# Antibody variants against a high-potential iron-sulfur protein

The target is the high-potential iron-sulfur protein of Rhodoferax fermentans: AAPLVAETDANAKSLGYVADTTKADKTKYPKHTKDQSCSTCALYQGKTAPQGACPLFAGKEVVAKGWCSAWAKKA

The starting antibody Fv, with its heavy (H:) and light (L:) chains each numbered sequentially: VH: QVQLVQSGAEVKKPGSSVKVSCKASGGSSDYSMTHWVRQAPGQGLEWIGRIFAHVDLINYNQKFKGRATITADKSTSTAYMELSSLRSEDTAVYYCARSDYSNDRYGSYWGQGTLVTVSS VL: QIQLTQSPSSLSASVGDRVTITCSASSSNSWLYWYQQKPGKAPKAWIYYTKNLESGVPSRFSGSGSGTDYTLTISSLQPEDFATYYCQQEDDNSATFGGGTKVEIK

Structure prediction before any mutation:
Amino acid sequence: AAPLVAETDANAKSLGYVADTTKADKTKYPKHTKDQSCSTCALYQGKTAPQGACPLFAGKEVVAKGWCSAWAKKA
Amino acid sequence: QVQLVQSGAEVKKPGSSVKVSCKASGGSSDYSMTHWVRQAPGQGLEWIGRIFAHVDLINYNQKFKGRATITADKSTSTAYMELSSLRSEDTAVYYCARSDYSNDRYGSYWGQGTLVTVSS
Amino acid sequence: QIQLTQSPSSLSASVGDRVTITCSASSSNSWLYWYQQKPGKAPKAWIYYTKNLESGVPSRFSGSGSGTDYTLTISSLQPEDFATYYCQQEDDNSATFGGGTKVEIK
């Protein structure tokens, strides 16, 4: 299985990635809402799986319940 | 169908700069990664860098850091790569390649290439 | 930076031969792709995520591998398959191409 993104990875820190959207830093990212997660993000490639690929973290997987500041609404 | 159209061939002197453009047409995902790759005559492919314009995430091959600048204009669906302090060994065909990410389909497309010749 | 060793650099083969090209990576935390390039043309995406064929790629092509070792196989070489094949590795901050394998008519 592909490794999971660590919240301490450089790209993860830069994008504010958390493996659980409820733990997002709302002070730094005031537009965050609990309804935003990787599972609802246009970039998430895991469909209904609990983890999956995201192009911002090539070679690793994000947690479906996670979040980052690049969260993109599905069209 | 997405098509990538690059700017035309250029002849440059050593020490100058070149800026190559790559315009996507035909409509595709707003969420894509654009890579820049070059190929010197008779040689293999060499990665220069990439940009994910949605969040301005940019990575460079360390060999080109300080000389290459990759940018994008989302309003015109155009990516750019500028290479400064040109040398004769920078003579190559420069390609853009775009990876589109969607729920339904992964897609990858290449531009036609731009020949840059650096000669005194 | 990722290091990616591709072998052989060239090979000669006949129509109908089974051809195997290898790609060895310095790191296992990455995505692996294959590209086909014919002389005078831009490369074409061929295989993504190790084993998935791009649209229009014939089923005689296959990709396999895991960790650091990857292969592209052509089960029965056809005239249109004579080309140079490149592997590419991509991780969260870089990408690298292998040196290429030129497949020539024997």

All structures and binding effects here are computed, not measured, and may be mistaken.

## Round 1: L:D91→Y

What happens when an aspartate in CDR-L3 becomes a large aromatic residue? The mutation is predicted to be neutral. The aspartate only grazes target A58, whereas tyrosine rests against target G59. The pose shifts and other contacts come and go, perhaps cancelling out. The starting design remains the template, the running best on which each round builds.

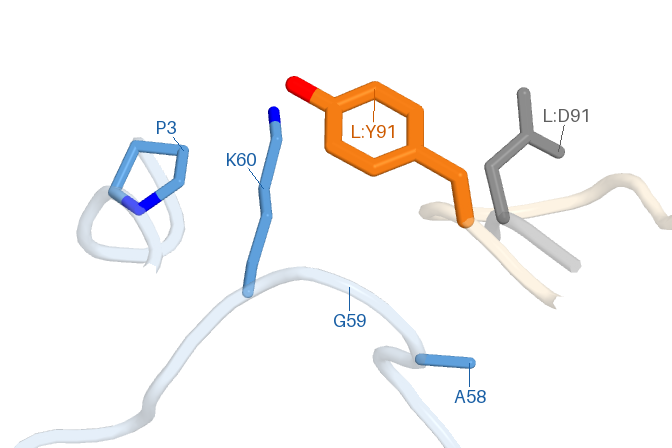
L:D91→Y near target A58, G59 and K60, with the old side chain gray, the new one orange and target residues blue. Dashes in these pictures mark polar contacts in a single prediction; the text counts only contacts that most of the models share.

## Round 2: H:N103→Y

How does tyrosine fare in CDR-H3? Predicted binding is about the same, so the template stays. The asparagine brushes several target loop residues, while tyrosine lies against target Y44 and hydrogen-bonds to its backbone. L:W31 meanwhile loses touch with target A53 and G59, which may offset the gain.

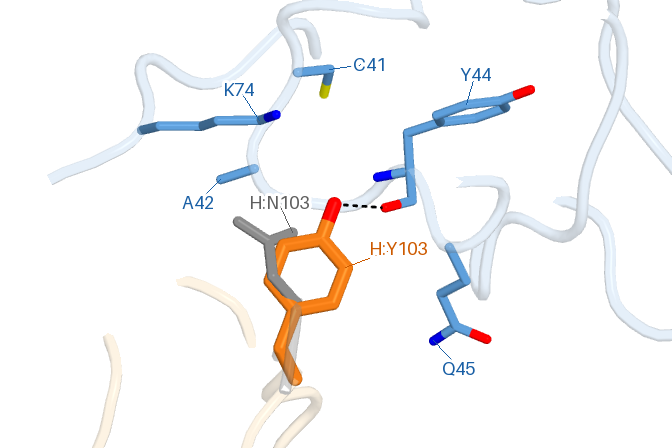
H:N103→Y beside target A42, Y44 and K74.

## Round 3: L:D91→S

Does a small, uncharged serine at L:91 make a difference? It is predicted to be neutral and is not kept. Like aspartate, serine only skims target A58. With tyrosine also tolerated, this position appears indifferent to the sizes and charges tried.

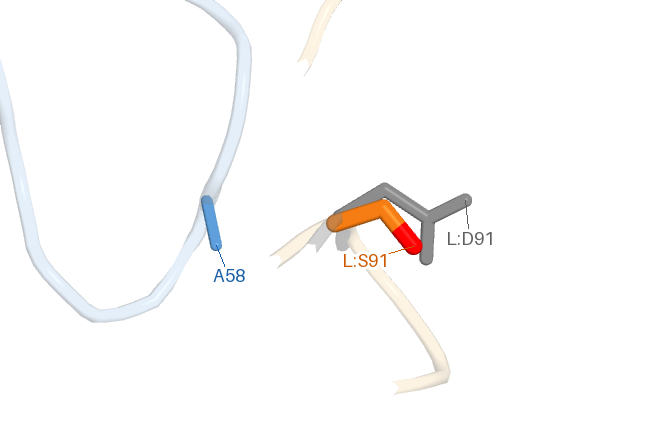
L:D91→S next to target A58.

## Round 4: L:K51→S

What follows from removing a positive charge in CDR-L2? Predicted binding hardly moves, and the template is unchanged. Neither lysine nor serine makes lasting contact with the target. The heavy chain picks up contacts near the target's C-terminus, without evident benefit.

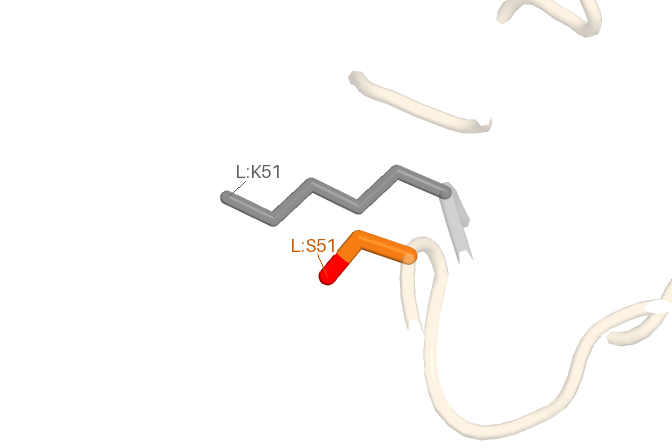
L:K51→S, with no target residue near enough to draw.

## Round 5: L:W31→L

How does leucine compare with tryptophan in CDR-L1? It is predicted to destabilize the complex, so tryptophan stays. The broad indole covers target A53, C54, P55, A58 and G59, but leucine reaches only A58. Reduced coverage of this loop may be the cost in this particular template.

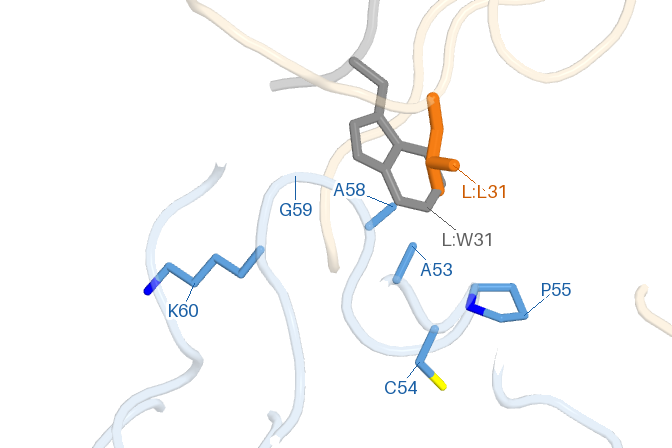
L:W31→L at the target loop containing C54, P55 and A58.

## Round 6: H:H54→V

What if a CDR-H2 histidine becomes valine? Predicted binding is weaker, and the mutation is dropped. Histidine hydrogen-bonds to the backbone of target A70, which valine's short, nonpolar side chain cannot do. Valine finds no steady partner, the pose shifts, and neighbouring H:V55 also loses A70. This stretch of backbone seems to call for a polar partner.

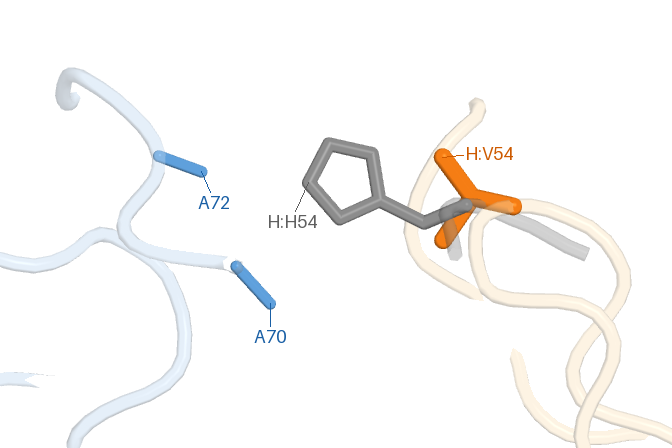
H:H54→V near target A70 and A72.

## Round 7: H:M33→F

What does exchanging methionine for phenylalanine do in CDR-H1? It is predicted to stabilize the complex greatly, and this variant becomes the template. Methionine only grazes target P55, whereas phenylalanine settles against target L56, a leucine also met by H:F52. The rigid ring plausibly completes a hydrophobic cluster.

Contacts gained elsewhere may contribute. H:Y31 hydrogen-bonds to the backbone of target K73, H:V55 meets target L15, and L:D92 forms a salt bridge with target K60.

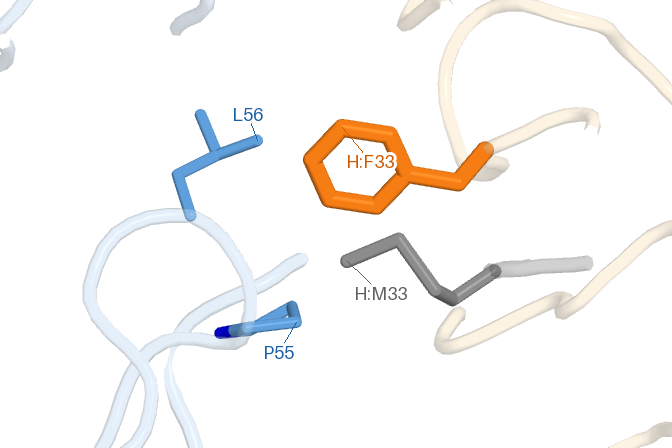
H:M33→F beside target P55 and L56.

## Round 8: H:H54→R

How does arginine suit H:54? Predicted binding is slightly stronger, and the mutation is carried forward. In this template histidine simply leans on target A70. Arginine lies along target A70 and A72 and hydrogen-bonds to the backbone of A70 and W71. A long side chain tipped with donors probably suits exposed carbonyls, consistent with valine's weaker result.

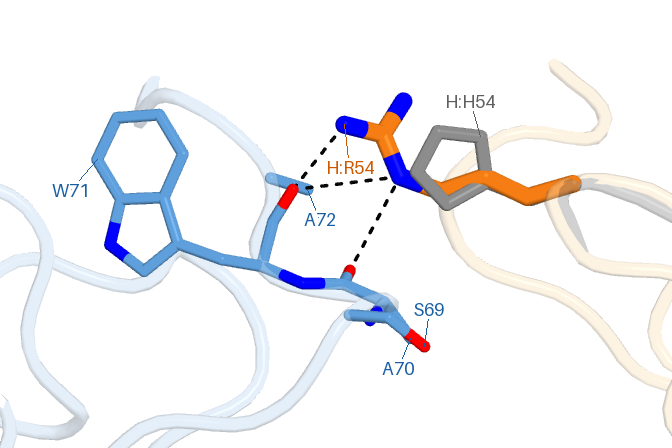
H:H54→R alongside target A70, W71 and A72.

## Round 9: L:S30→N + L:K51→S

What comes of changing CDR-L1 and CDR-L2 together? The pair is predicted to be slightly beneficial, and both enter the template. L:S30 brushes target G59, but neither new residue holds a target contact. Nearby L:N29 moves from target P3 to G59. The contacts do not clearly explain the gain, and although L:K51→S alone is neutral in an earlier template, neither mutation is isolated here.

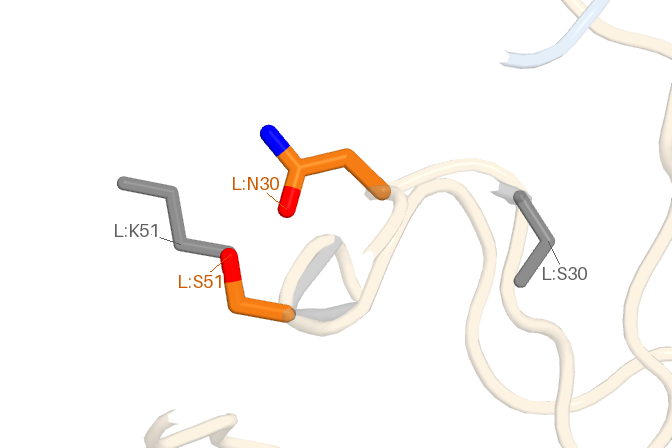
L:S30→N + L:K51→S, with the old binder overlaid on the new pose and no target residue near enough to draw.

## Round 10: H:D30→A

Does trimming a CDR-H1 aspartate to alanine matter? The predicted effect is neutral, leaving the template as it is. Aspartate lightly touches target A72, and alanine lightly touches target L43 and A72. The carboxylate therefore seems dispensable at this edge of the interface.

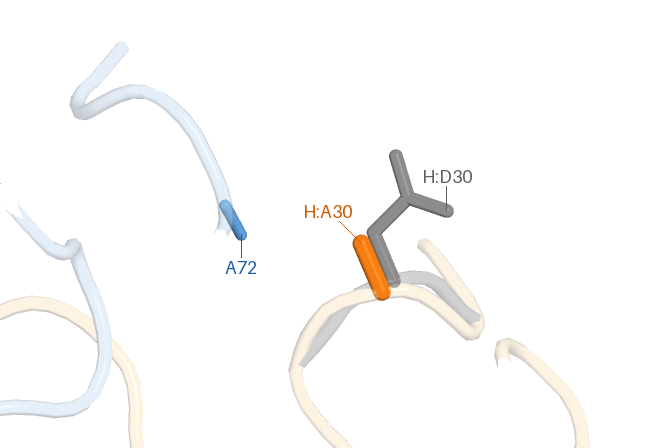
H:D30→A near target A72.

## Round 11: H:D104→G

And if a CDR-H3 side chain is removed altogether? Predicted stability is essentially unchanged, and the template keeps its aspartate. That residue rests against target Q45, while glycine merely skims target A42. The lost contact apparently contributes little.

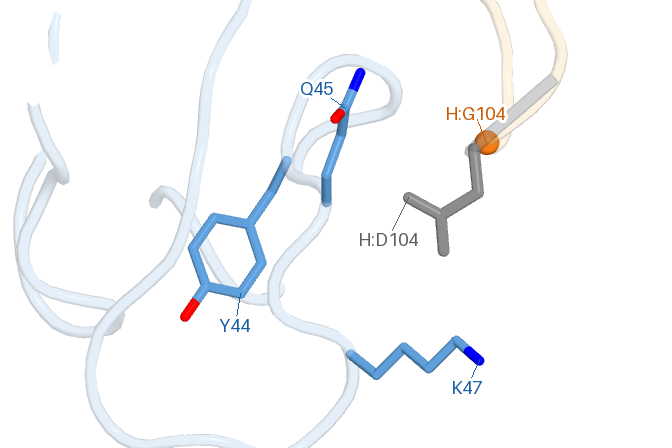
H:D104→G near target Y44, Q45 and K47.

## Round 12: L:W31→V

How does the current template respond to valine at L:31? The mutation is predicted to be neutral and is not adopted. Tryptophan now covers target Q45, C54, P55 and A58, and valine retains only A58, just as leucine does in round 5.

Coverage alone thus cannot explain the differing outcomes. New contacts from L:N29 to target P3 and from L:Y49 to target Q45 may compensate, or this template may depend less on the indole.

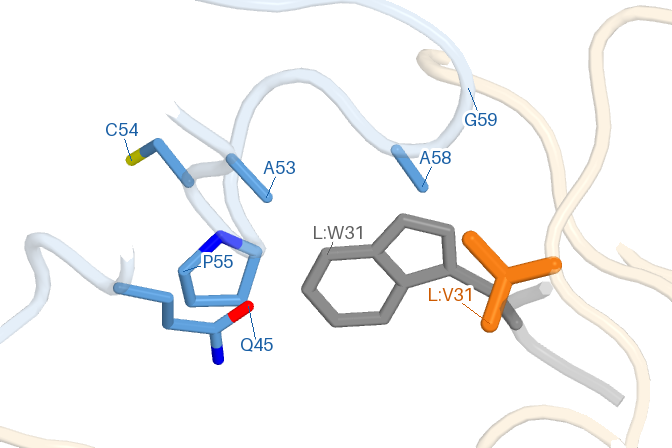
L:W31→V facing target Q45, P55 and A58.

## Round 13: L:W31→Y

What about tyrosine at the same position? Predicted binding stays level, and tryptophan remains. Tyrosine preserves the indole's contacts, adds target A53, and hydrogen-bonds to target Q45 and the backbone of C54. Such bonds replace bonds to water, which may be why they bring no net gain. H:Y31 also loses contact with target L43.

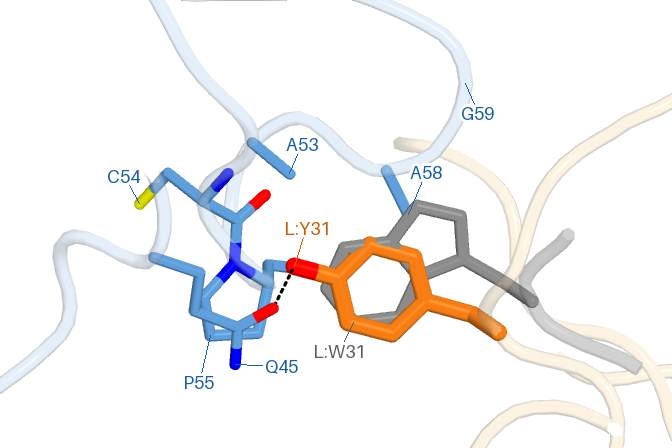
L:W31→Y among target Q45, A53, C54 and P55.

## Round 14: H:R54→V + L:E90→L

What results when two charged residues turn hydrophobic? The combination is predicted to be deleterious and is set aside. Valine gives up arginine's hydrogen bonds to the backbone of target A70 and W71, and H:Y31 loses target A42, L43 and K73. At L:90, glutamate and leucine alike only graze target A58. Round 6 points toward the valine, though this round cannot separate the two.

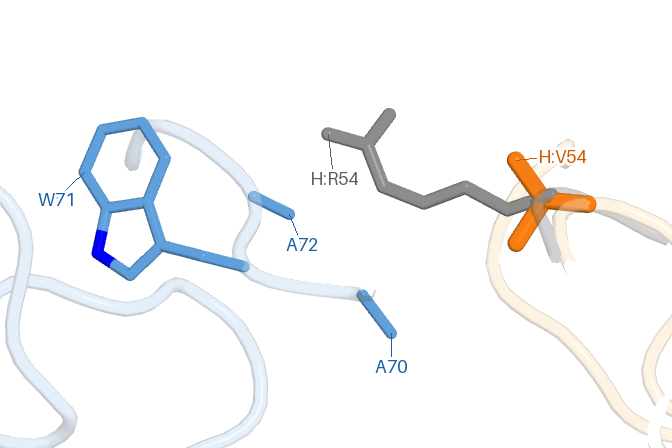
H:R54→V near target A70, W71 and A72.

## Round 15: L:D92→N

Does swapping a CDR-L3 acid for its amide change anything? It is predicted to be neutral, so the template stands. Asparagine loses the salt bridge to target K60 and a hydrogen bond to target N11. It keeps the contact with target F57 and the main-chain hydrogen bond with A58, suggesting that the charge is optional.

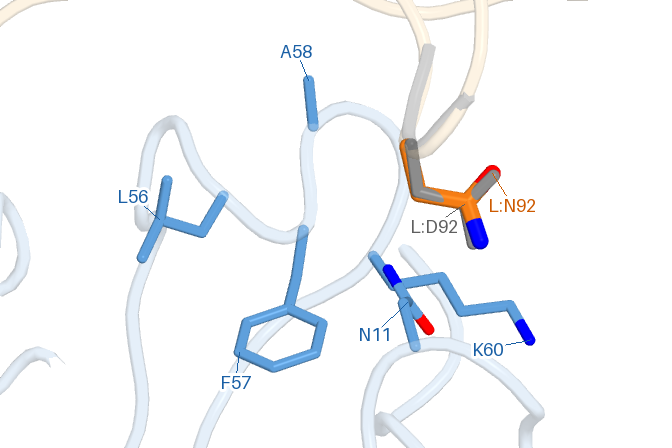
L:D92→N with target N11, F57, A58 and K60.

## Round 16: H:D30→F

How does phenylalanine fare at H:30? Predicted binding is far weaker, and the mutation is rejected. The ring presses against target A72, which aspartate only brushes, but H:Y31 and H:R54 both lose that residue and H:F52 loses target L43. Since alanine is tolerated here, the likely problem is bulk displacing better-placed neighbours.

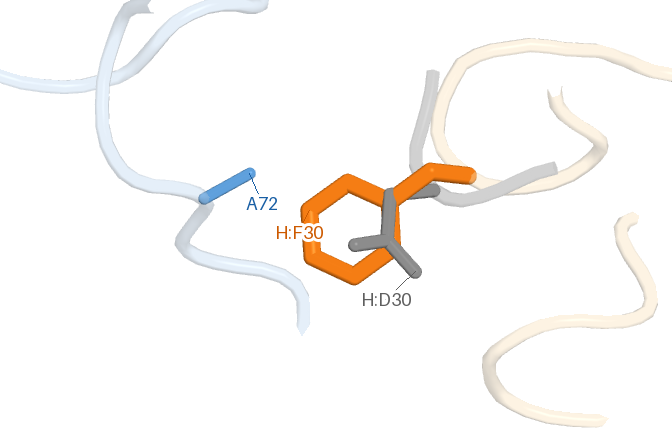
H:D30→F beside target A72.

## The resulting design

The best design carries H:M33→F + H:H54→R + L:S30→N + L:K51→S, and its predicted binding is far stronger than that of the start, with a confidently modelled interface.

Its sequence is: VH: QVQLVQSGAEVKKPGSSVKVSCKASGGSSDYSFTHWVRQAPGQGLEWIGRIFARVDLINYNQKFKGRATITADKSTSTAYMELSSLRSEDTAVYYCARSDYSNDRYGSYWGQGTLVTVSS VL: QIQLTQSPSSLSASVGDRVTITCSASSSNNWLYWYQQKPGKAPKAWIYYTSNLESGVPSRFSGSGSGTDYTLTISSLQPEDFATYYCQQEDDNSATFGGGTKVEIK

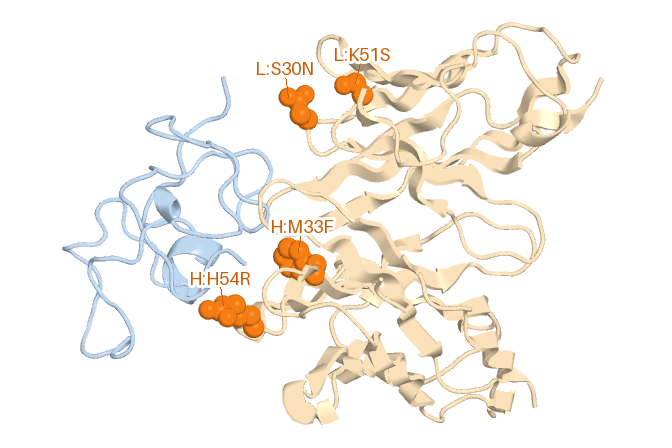
The final complex, with the target pale blue, the binder pale orange and side chains that differ from the start as orange spheres.

## What this target wants from a binder

The predictions favor aromatic side chains against the target's hydrophobic loop residues. H:F33 on target L56 brings the largest gain, alongside H:F52 on target L43 and L56, and H:Y31 on target A42, L43 and A72. H:Y101 covers target P55, while aliphatic H:V55 and H:L57 meet target L15. Of these positions only H:33 is varied, so the others' roles rest on modelled contacts alone.

At H:54, the predictions favor a hydrogen-bond donor that reaches the target backbone around A70 and W71, with arginine slightly ahead of histidine. At L:31, tryptophan or tyrosine covers the target loop around P55, although valine is tolerated in the later template. L:92 bonds to target A58 through its main chain and accepts either aspartate or asparagine.

The changes to avoid, by these predictions, are a bulky ring at H:30, a short nonpolar residue at H:54 and, at least in the starting design, leucine at L:31. Added contacts at L:91 or H:103 bring no predicted benefit, so each new contact is best weighed against what the rest of the interface gives up.